The target is a bacterial YbaK/aminoacyl-tRNA synthetase-associated domain-containing protein.

Target sequence: MTENPYNHAKMSTESEAVESRVISFLDSTGVPFEIVEIDPDFADTAAFCEKYGFPLENSANTIIVASKKKPKTYVAAVVRATRRIDVNHTVKRLMNAGRISFARAEETAELTGMMIGGVTVLALPSQLPIYVDPGLMDLDYIILGGGSRSIKIKVSPEIFGVIPGTMLVDGLTGD

Starting binder sequence: QTTESFIKILNLADKNLKEEIEKMIKEGKSLEEMAKVVKFYGYIRKRTLRKFKKFLKEEAKKQ

Predicted starting complex, target first:
Amino acid sequence: MTENPYNHAKMSTESEAVESRVISFLDSTGVPFEIVEIDPDFADTAAFCEKYGFPLENSANTIIVASKKKPKTYVAAVVRATRRIDVNHTVKRLMNAGRISFARAEETAELTGMMIGGVTVLALPSQLPIYVDPGLMDLDYIILGGGSRSIKIKVSPEIFGVIPGTMLVDGLTGD
Amino acid sequence: QTTESFIKILNLADKNLKEEIEKMIKEGKSLEEMAKVVKFYGYIRKRTLRKFKKFLKEEAKKQ
């Protein structure tokens, strides 16, 4: 909630730029979507769901996974918020990497041009492979980040078919 | 949502399927890996057409 005026103004300008890229991408797909305007202090998924009354099971978190060995490789994993990503087996195998970890917050922001809490596969750089939790395809709608901390995107899972480089990954999530 | 928007979704998904399979062939990916991609786009198409049929029925009721 409390921000100094300089940081607020800077974040507002950056928010507008990344939001515009995400919305332009969405418009280009023909898939209907809704913009959910939110208080940036509640952009994290659990806080968002509680404050705005969305079921956690409809939220989809976008997580950047990085190889430990250089040159670093990255993938984006889209997982249902009620599930845990299986990095130690499934993602590691698909990346054909020895050791992997979640990308650090700074690394994620730099790679995506997006704010933490708003990371999304909408309008990602074209070179990132995208792994999607198959259970998301059973939902009537999903909630994705909008690139900033000021919006979420409510959209049908058909969106994954119109994002280049996307594949469903059995066992992406585990216990 | 319009008839044109459904056609755009189908066209984009078909384009992505083609491009992904062509890339996988170049990279020497297995037939099993490619079959999973085909299955994914098959599911996208099925879901999109189901919604398209529902949309057309609803539009027909407005006459």
């Amino acid at each position: 909630m409390t921000e100094n005026p300089y940081n607020h103004a800077k974040m507002s300008t950056e928010s507008e730029a990344v939001e515009s890229r995400v919305i332009s991408f969405l418009d280009s797909t023909g898939v209907p979507f809704e913009i959910v305007e939110i208080d940036p202090d509640f952009a994290d998924t659990a806080a968002f769901c509680e404050k705005y009354g969305f079921p956690l099971e409809n939220s989809a978190n976008t997580i950047i996974v990085a190889s430990k060995k250089k040159p670093k490789t990255y993938v984006a994993a889209v997982v249902r918020a009620t599930r845990r990503i299986d990095v130690n087996h499934t993602v590691k195998r698909l990346m054909n990497a020895g050791r992997i970890s979640f990308a650090r917050a700074e690394e994620t922001a730099e790679l995506t041009g997006m704010m933490i809490g708003g990371v999304t596969v909408l309008a990602l750089p074209s070179q990132l492979p995208i792994y999607v939790d198959p259970g998301l395809m059973d939902l009537d709608y999903i909630i994705l980040g909008g690139g900033s901390r000021s919006i979420k995107i409510k959209v049908s899972p058909e969106i994954f078919g119109v994002i280049p480089g996307t594949m469903l990954v059995d066992g992406l999530t585990g216990d | 949502q319009t008839t044109e928007s459904f056609i755009k979704i189908l066209n984009l998904a078909d384009k992505n399927l083609k491009e992904e399979i062509e890339k996988m062939i170049k990279e020497g990916k297995s037939l099993e890996e490619m079959a999973k991609v085909v299955k994914f786009y098959g599911y996208i198409r099925k879901r999109t057409l189901r919604k398209f049929k529902k949309f057309l029925k609803e539009e027909a009721k407005k006459q």

All structures and binding effects here are model predictions, so experiments might show something different.

## Step 1: Q1, Y41 and R47

Is the variant with Q1->W, Y41->L and R47->I a poorer binder than its parent, the starting design?

Prediction: Yes, a far poorer binder. Binder R47 forms a salt bridge with target E158 and hydrogen bonds to the target backbone at M137 and L139, whereas I47 only rests against M137. Binder L41 loses the tyrosine's contact with target G161, while W1 adds one with target S156. The lost polar bonds are a plausible cause, though no substitution is tested alone.

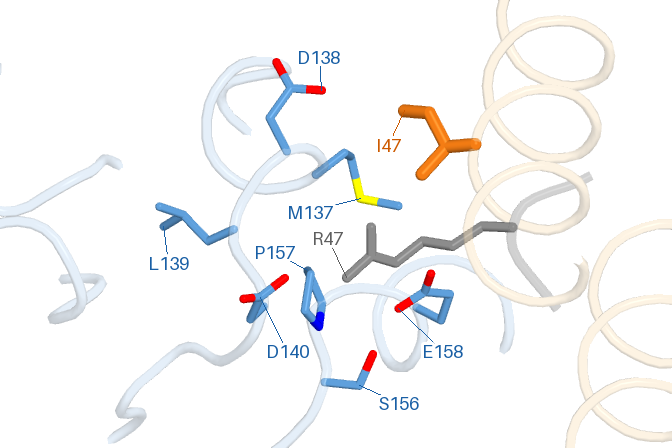
R47->I near target M137, L139 and E158, with the old side chain gray, the new one orange and target residues blue. Dashes in these pictures mark polar contacts in a single prediction; a bond that most other predictions lack is treated as absent in the text.

## Step 2: V37

If the V37->Q variant were made, would it lose grip on the target?

Prediction: No, its grip would tighten. Valine makes no lasting target contact, but the longer, polar glutamine hydrogen bonds to the backbone of target T166 and lies against M167. Binder E20 also gains a backbone bond to target G165, and binder K36 a salt bridge to target D170. These gains appear to outweigh binder R47's lost bond to target M137. This variant becomes the parent.

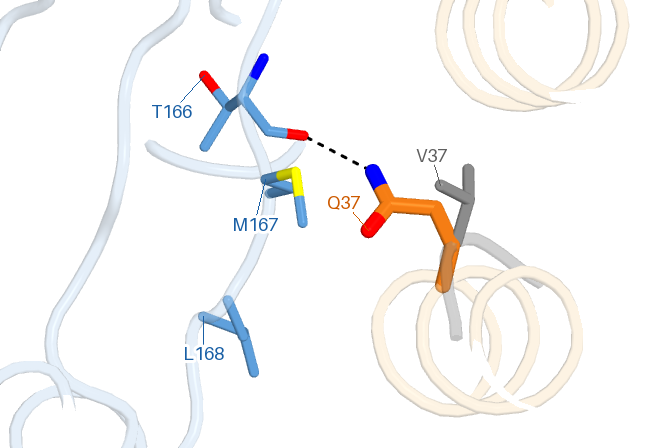
V37->Q beside target T166, M167 and L168.

## Step 3: A13

Should A13->P be considered a downgrade from the parent?

Prediction: Yes, a severe downgrade. Alanine only grazes target G161 and V162, yet with proline the binder cannot be placed reliably. Proline lacks a backbone amide hydrogen and probably distorts the first helix.

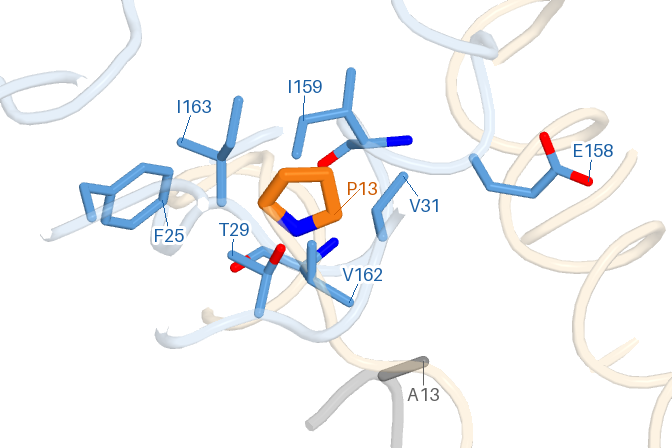
A13->P, overlaid on the parent's pose, near target T29, V31 and V162.

## Step 4: I9, K23 and F40

Do I9->F, K23->S and F40->L make this a weaker binder?

Prediction: Yes, much weaker, and no dependable complex emerges. In the parent, I9 meets target G30 and V31, F40 nestles among target M137, F160, T166 and L168, and K23 has no regular partner. Crowding one hydrophobic contact while underfilling the other could explain the loss.

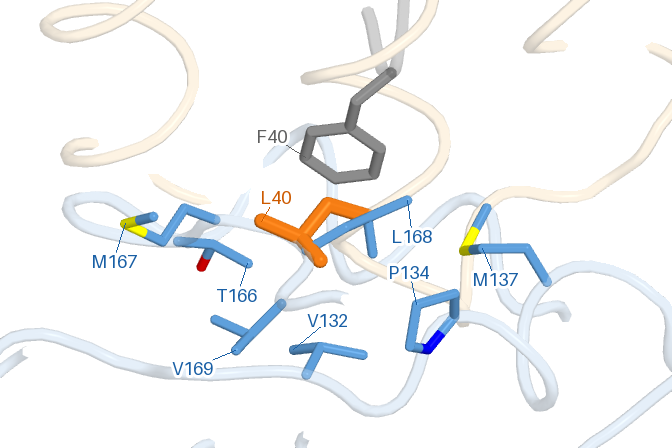
F40->L, overlaid on the parent's pose, near target M137, T166 and L168.

## Step 5: K8, N16 and R47

Is the variant with K8->S, N16->S and R47->K a poorer binder than the parent?

Prediction: Yes, far poorer, with its position on the target uncertain. The parent's K8 touches target T29, its N16 bonds to the backbone of target G161, and its R47 engages target S156, P157 and E158. The serines may be too short, and lysine keeps arginine's charge without its broad hydrogen-bonding group.

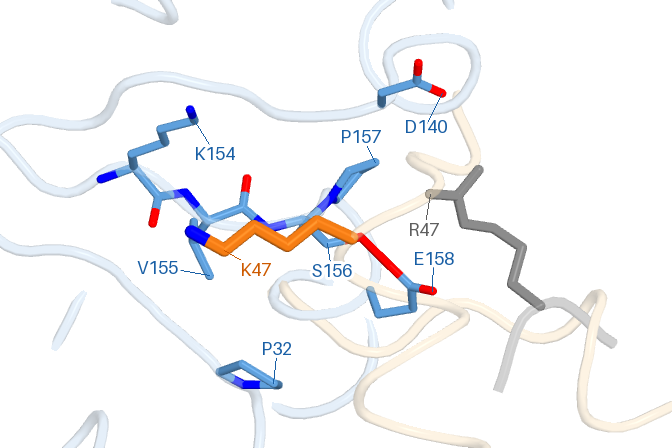
R47->K, overlaid on the parent's pose, near target S156, P157 and E158.

## Step 6: Q1, K8 and R47

Would a variant with Q1->K, K8->D and R47->H lose grip on the target?

Prediction: Yes, its grip would loosen greatly, leaving no clear binding arrangement. The replaced residues contact target P32, T29 and E158, respectively. Histidine, shorter than arginine and mostly neutral, is unlikely to keep the salt bridge to E158, although the other substitutions may contribute.

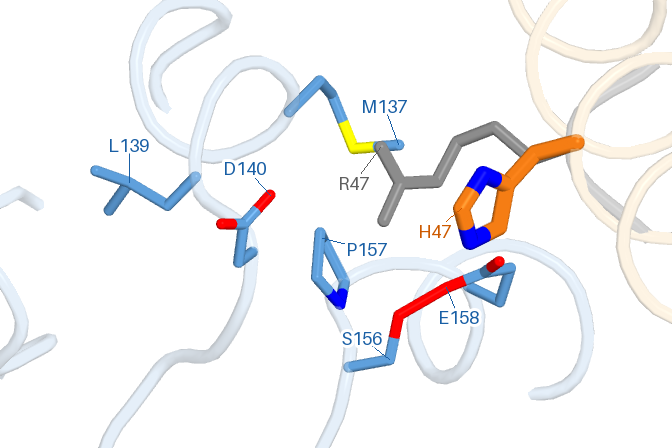
R47->H, overlaid on the parent's pose, near target S156, P157 and E158.

## Step 7: E20

Does E20->Q count as a downgrade from the parent?

Prediction: Yes, a large one. Binder E20 hydrogen bonds to the backbone of target G165, and the variant has no trustworthy placement. Glutamine is similar in size and can also hydrogen bond, so the contacts do not readily explain such a drop.

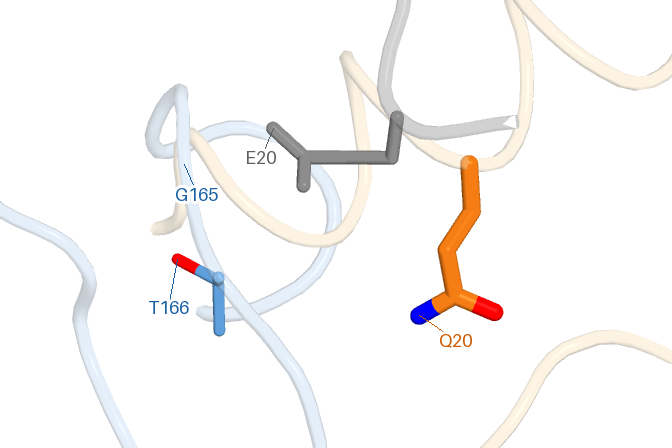
E20->Q, overlaid on the parent's pose, near target G165 and T166.

## Step 8: F40

Does F40->Y weaken binding to the target?

Prediction: Yes, greatly, and the model cannot settle on a complex. Tyrosine adds only a hydroxyl to the ring that sits among target M137, F160, T166 and L168. This largely nonpolar patch may offer the hydroxyl neither room nor a partner.

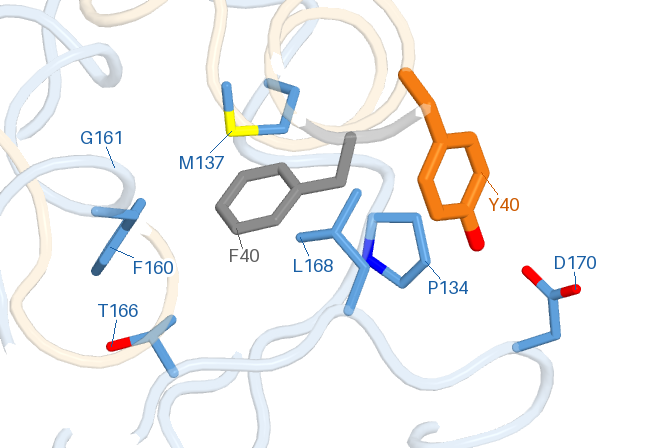
F40->Y, overlaid on the parent's pose, near target M137, F160 and L168.

## Step 9: L12

Is the L12->F variant a poorer binder than the parent?

Prediction: Yes, far poorer. Both side chains lie against target T29 and V162, so the contacts leave the result unexplained. The rigid ring may simply fit less well.

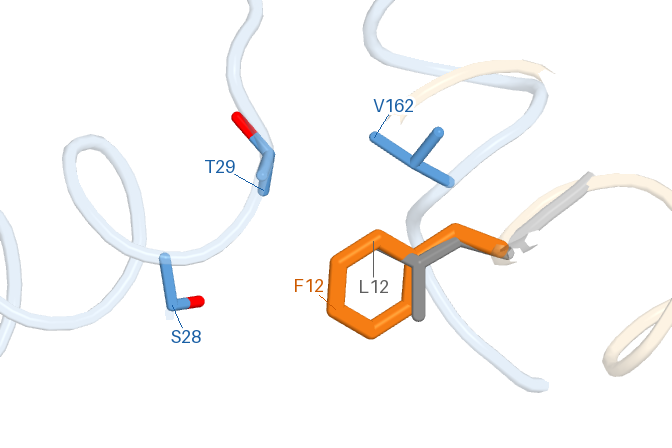
L12->F beside target S28, T29 and V162.

## Step 10: A13

If the A13->M variant were made, would its hold on the target slip?

Prediction: No, its hold would tighten. Methionine presses against target G161 and V162, which alanine hardly reaches, and probably fills a gap while preserving the helix. Binder N16 gains backbone bonds to target V162 and I163, though binder E20 and Q37 lose theirs to target G165 and T166. M13 joins Q37 in the new parent.

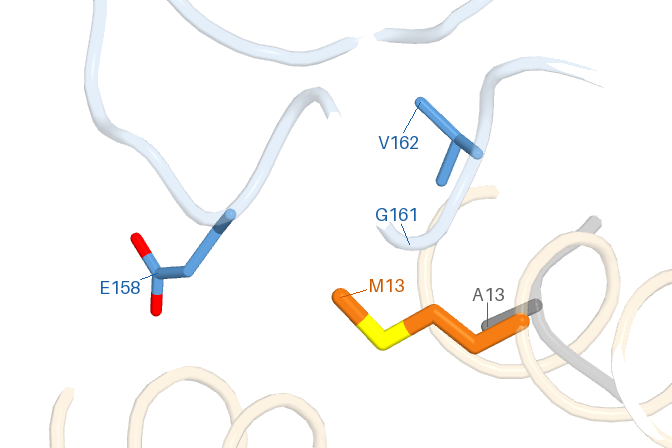
A13->M beside target E158, G161 and V162.

## Step 11: E20, L31 and I44

Should the combination of E20->Q, L31->E and I44->L be considered a downgrade?

Prediction: No, an upgrade, and all three are carried forward. Binder position 44 trades target M137, E158 and G161 for P157 and F160, while binder F40 regains target M137. Leucine may fit better, but its effect is not isolated. Binder position 31 has no lasting target contact either way. E20->Q, harmful alone in step 7, now replaces a residue that only skims the target, which may be why it is tolerated.

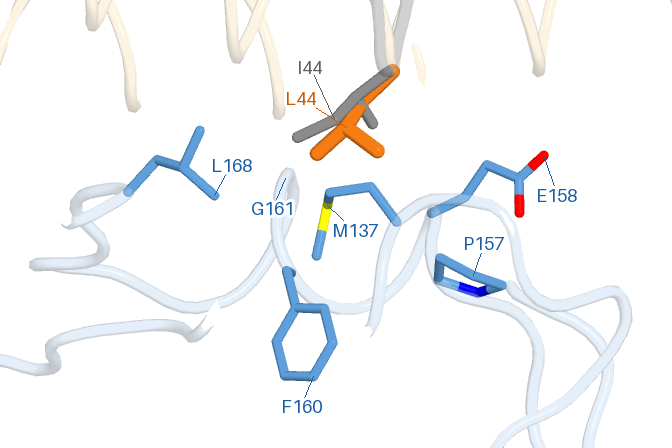
I44->L among target M137, P157, E158, F160 and G161.

## Step 12: Q1, K8 and M13

Do Q1->R, K8->R and M13->F make this a weaker binder?

Prediction: Yes, weaker. Binder R1 lacks glutamine's bond to the backbone of target G30, and binder R8 only brushes target T29, where lysine sits snugly. Binder F13 keeps target G161 but exchanges E158 for V162. Binder Y41 and Y43 also lose bonds to target T166 and D138, so the cost may be spread across the interface.

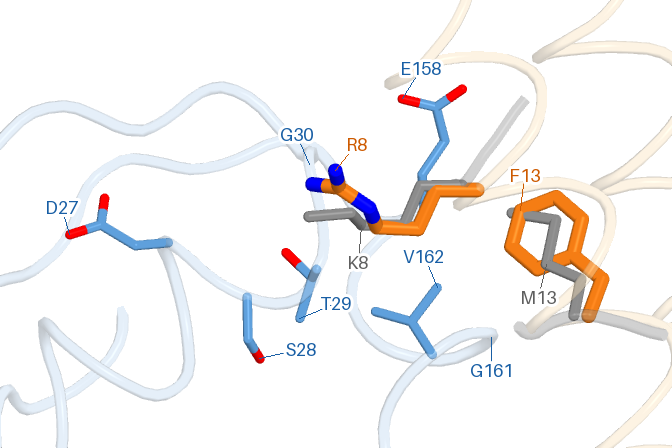
M13->F and K8->R with target T29, E158, G161 and V162.

## Step 13: F40, Y41 and L44

Is the variant with F40->I, Y41->I and L44->F a poorer binder than the parent?

Prediction: Yes, much poorer, with no convincing bound structure. In the parent, F40 covers target M137 and T166 through L168, Y41 bonds to the backbone of target T166, and L44 meets target P157 and F160. The substitutions remove a hydroxyl and redistribute bulk, probably spoiling this central fit.

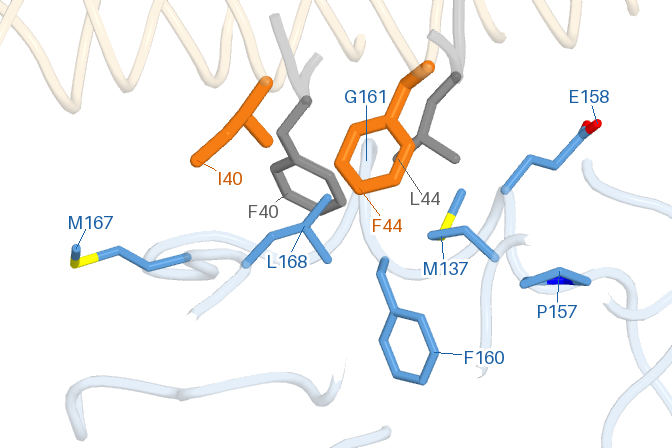
L44->F and F40->I with target M137, P157, F160 and L168.

## Step 14: K36, Q37 and F40

Would a variant with K36->A, Q37->M and F40->L lose grip on the target?

Prediction: Yes, its grip would loosen sharply. The binder loses K36's salt bridge to target D170 and Q37's side-chain bond to the backbone of target L168. Its L40 still reaches the hydrophobic patch, but the binder shifts, and its Q1 and S5 lose their contacts. New links, including binder A36 to target L168 and binder E32 to target R93, apparently do not compensate.

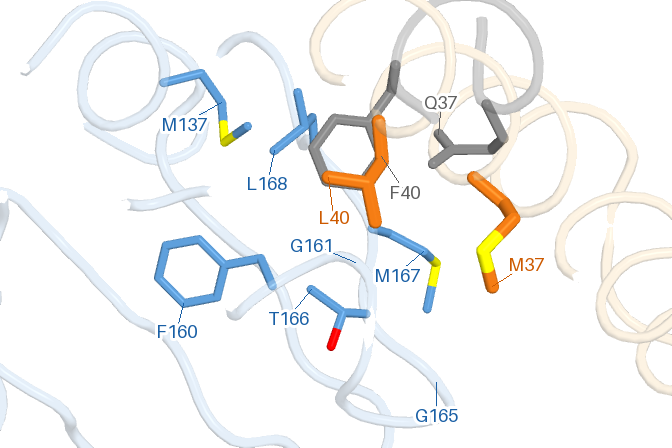
F40->L and Q37->M with target M137, F160, T166 and L168.

## Step 15: F40

Is F40->P a downgrade from the parent?

Prediction: Yes, a major downgrade, with no reliable docking. Proline removes the ring that covers target M137 and T166 through L168, and probably bends the binder's second helix too.

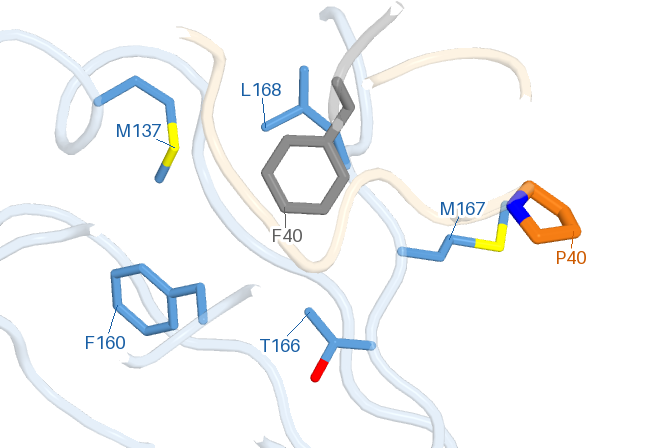
F40->P, overlaid on the parent's pose, near target M137, T166 and L168.

## Step 16: M13, Q20 and F40

Do M13->K, Q20->L and F40->I weaken binding?

Prediction: Yes, by a wide margin, and the binding mode is unresolved. The parent's Q20 is peripheral, but its M13 lies against target E158 and G161, and its F40 against the patch around target L168. Lysine may be costly to bury even near a glutamate, and isoleucine probably covers less than the ring does.

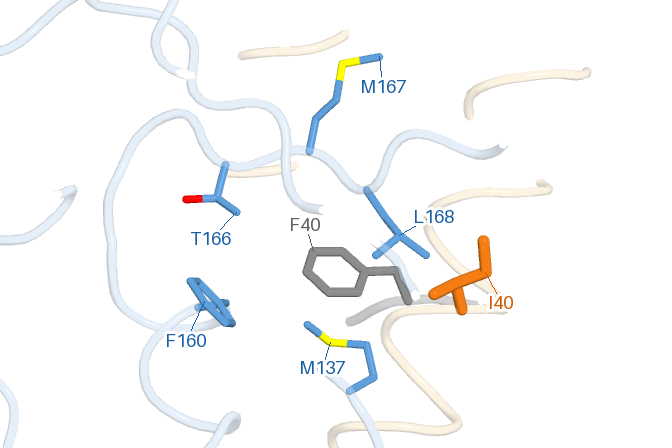
F40->I, overlaid on the parent's pose, near target M137, M167 and L168.

## Step 17: S5, I9 and L44

Is the variant with S5->T, I9->V and L44->V a poorer binder than the parent?

Prediction: Yes, far poorer. Binder V9 retains target G30 and V31, but binder T5 scarcely reaches G30, and binder V44 touches target E158 instead of P157 and F160. Binder Y41 and Y43 also lose hydrogen bonds. Shorter hydrophobic side chains may leave the interface loosely filled.

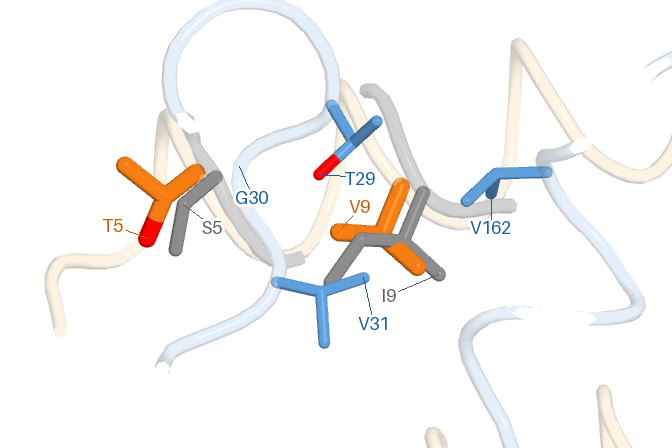
I9->V and S5->T beside target T29, G30 and V31.

## Step 18: Y43

If the Y43->W variant were made, would it lose grip?

Prediction: Yes, its grip would loosen greatly, and its placement becomes doubtful. Binder Y43 leans on target M137 and hydrogen bonds to that residue's backbone and to target D138. Tryptophan is bulkier and probably cannot reproduce this geometry.

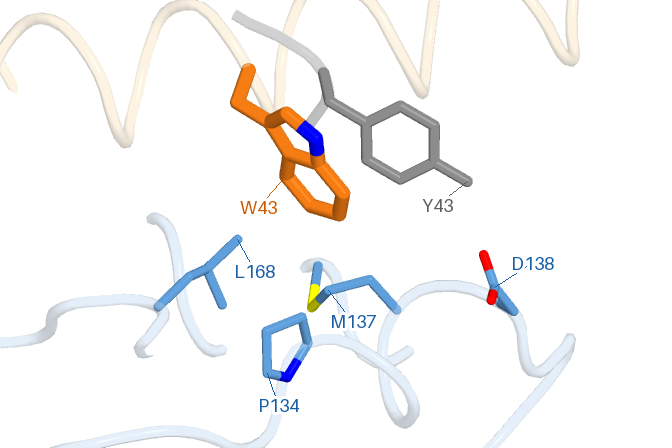
Y43->W, overlaid on the parent's pose, near target M137 and D138.

## Step 19: Y43

Does Y43->F make this a weaker binder?

Prediction: Yes, much weaker, with no well-defined complex. The ring remains and only the hydroxyl goes, suggesting that its bonds to target M137 and D138 are important.

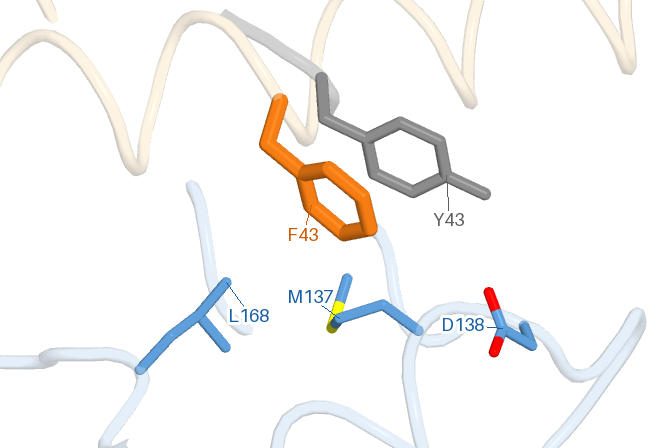
Y43->F, overlaid on the parent's pose, near target M137, D138 and L168.

## What does this target want from a binder?

The best design comes from step 11. It carries A13->M, E20->Q, L31->E, V37->Q and I44->L, and is predicted to bind far better than the start, with a confidently modelled interface.

Final binder sequence: QTTESFIKILNLMDKNLKEQIEKMIKEGKSEEEMAKQVKFYGYLRKRTLRKFKKFLKEEAKKQ

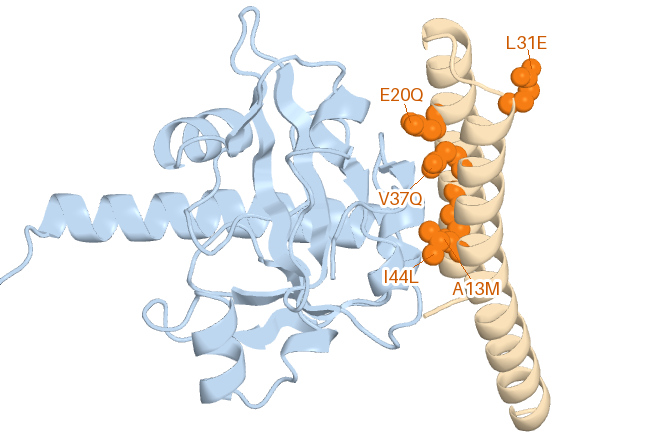
The final complex, with the target pale blue, the binder pale orange and side chains that differ from the start as orange spheres.

On the binder's second helix, the predictions favor a hydrophobic center bordered by polar bonds. They prefer phenylalanine at 40 against target M137 and L168, tyrosine at 43 for target M137 and D138, and glutamine at 37 to reach the target backbone around M167. Leucine at 44, tyrosine at 41, and binder K36 and R47 opposite target D170 and E158 also appear suitable, although that evidence comes only from combined substitutions.

On the first helix, they favor flexible methionine at 13 against target G161 and leucine at 12 against target T29 and V162. Binder I9 and N16 add packing and backbone bonds, though neither is tested alone.

The predictions argue against proline in these helices, an aromatic ring at binder position 12, adding a hydroxyl at 40, and removing the one at 43. Every variant that replaces binder F40 or R47 is predicted to bind far worse.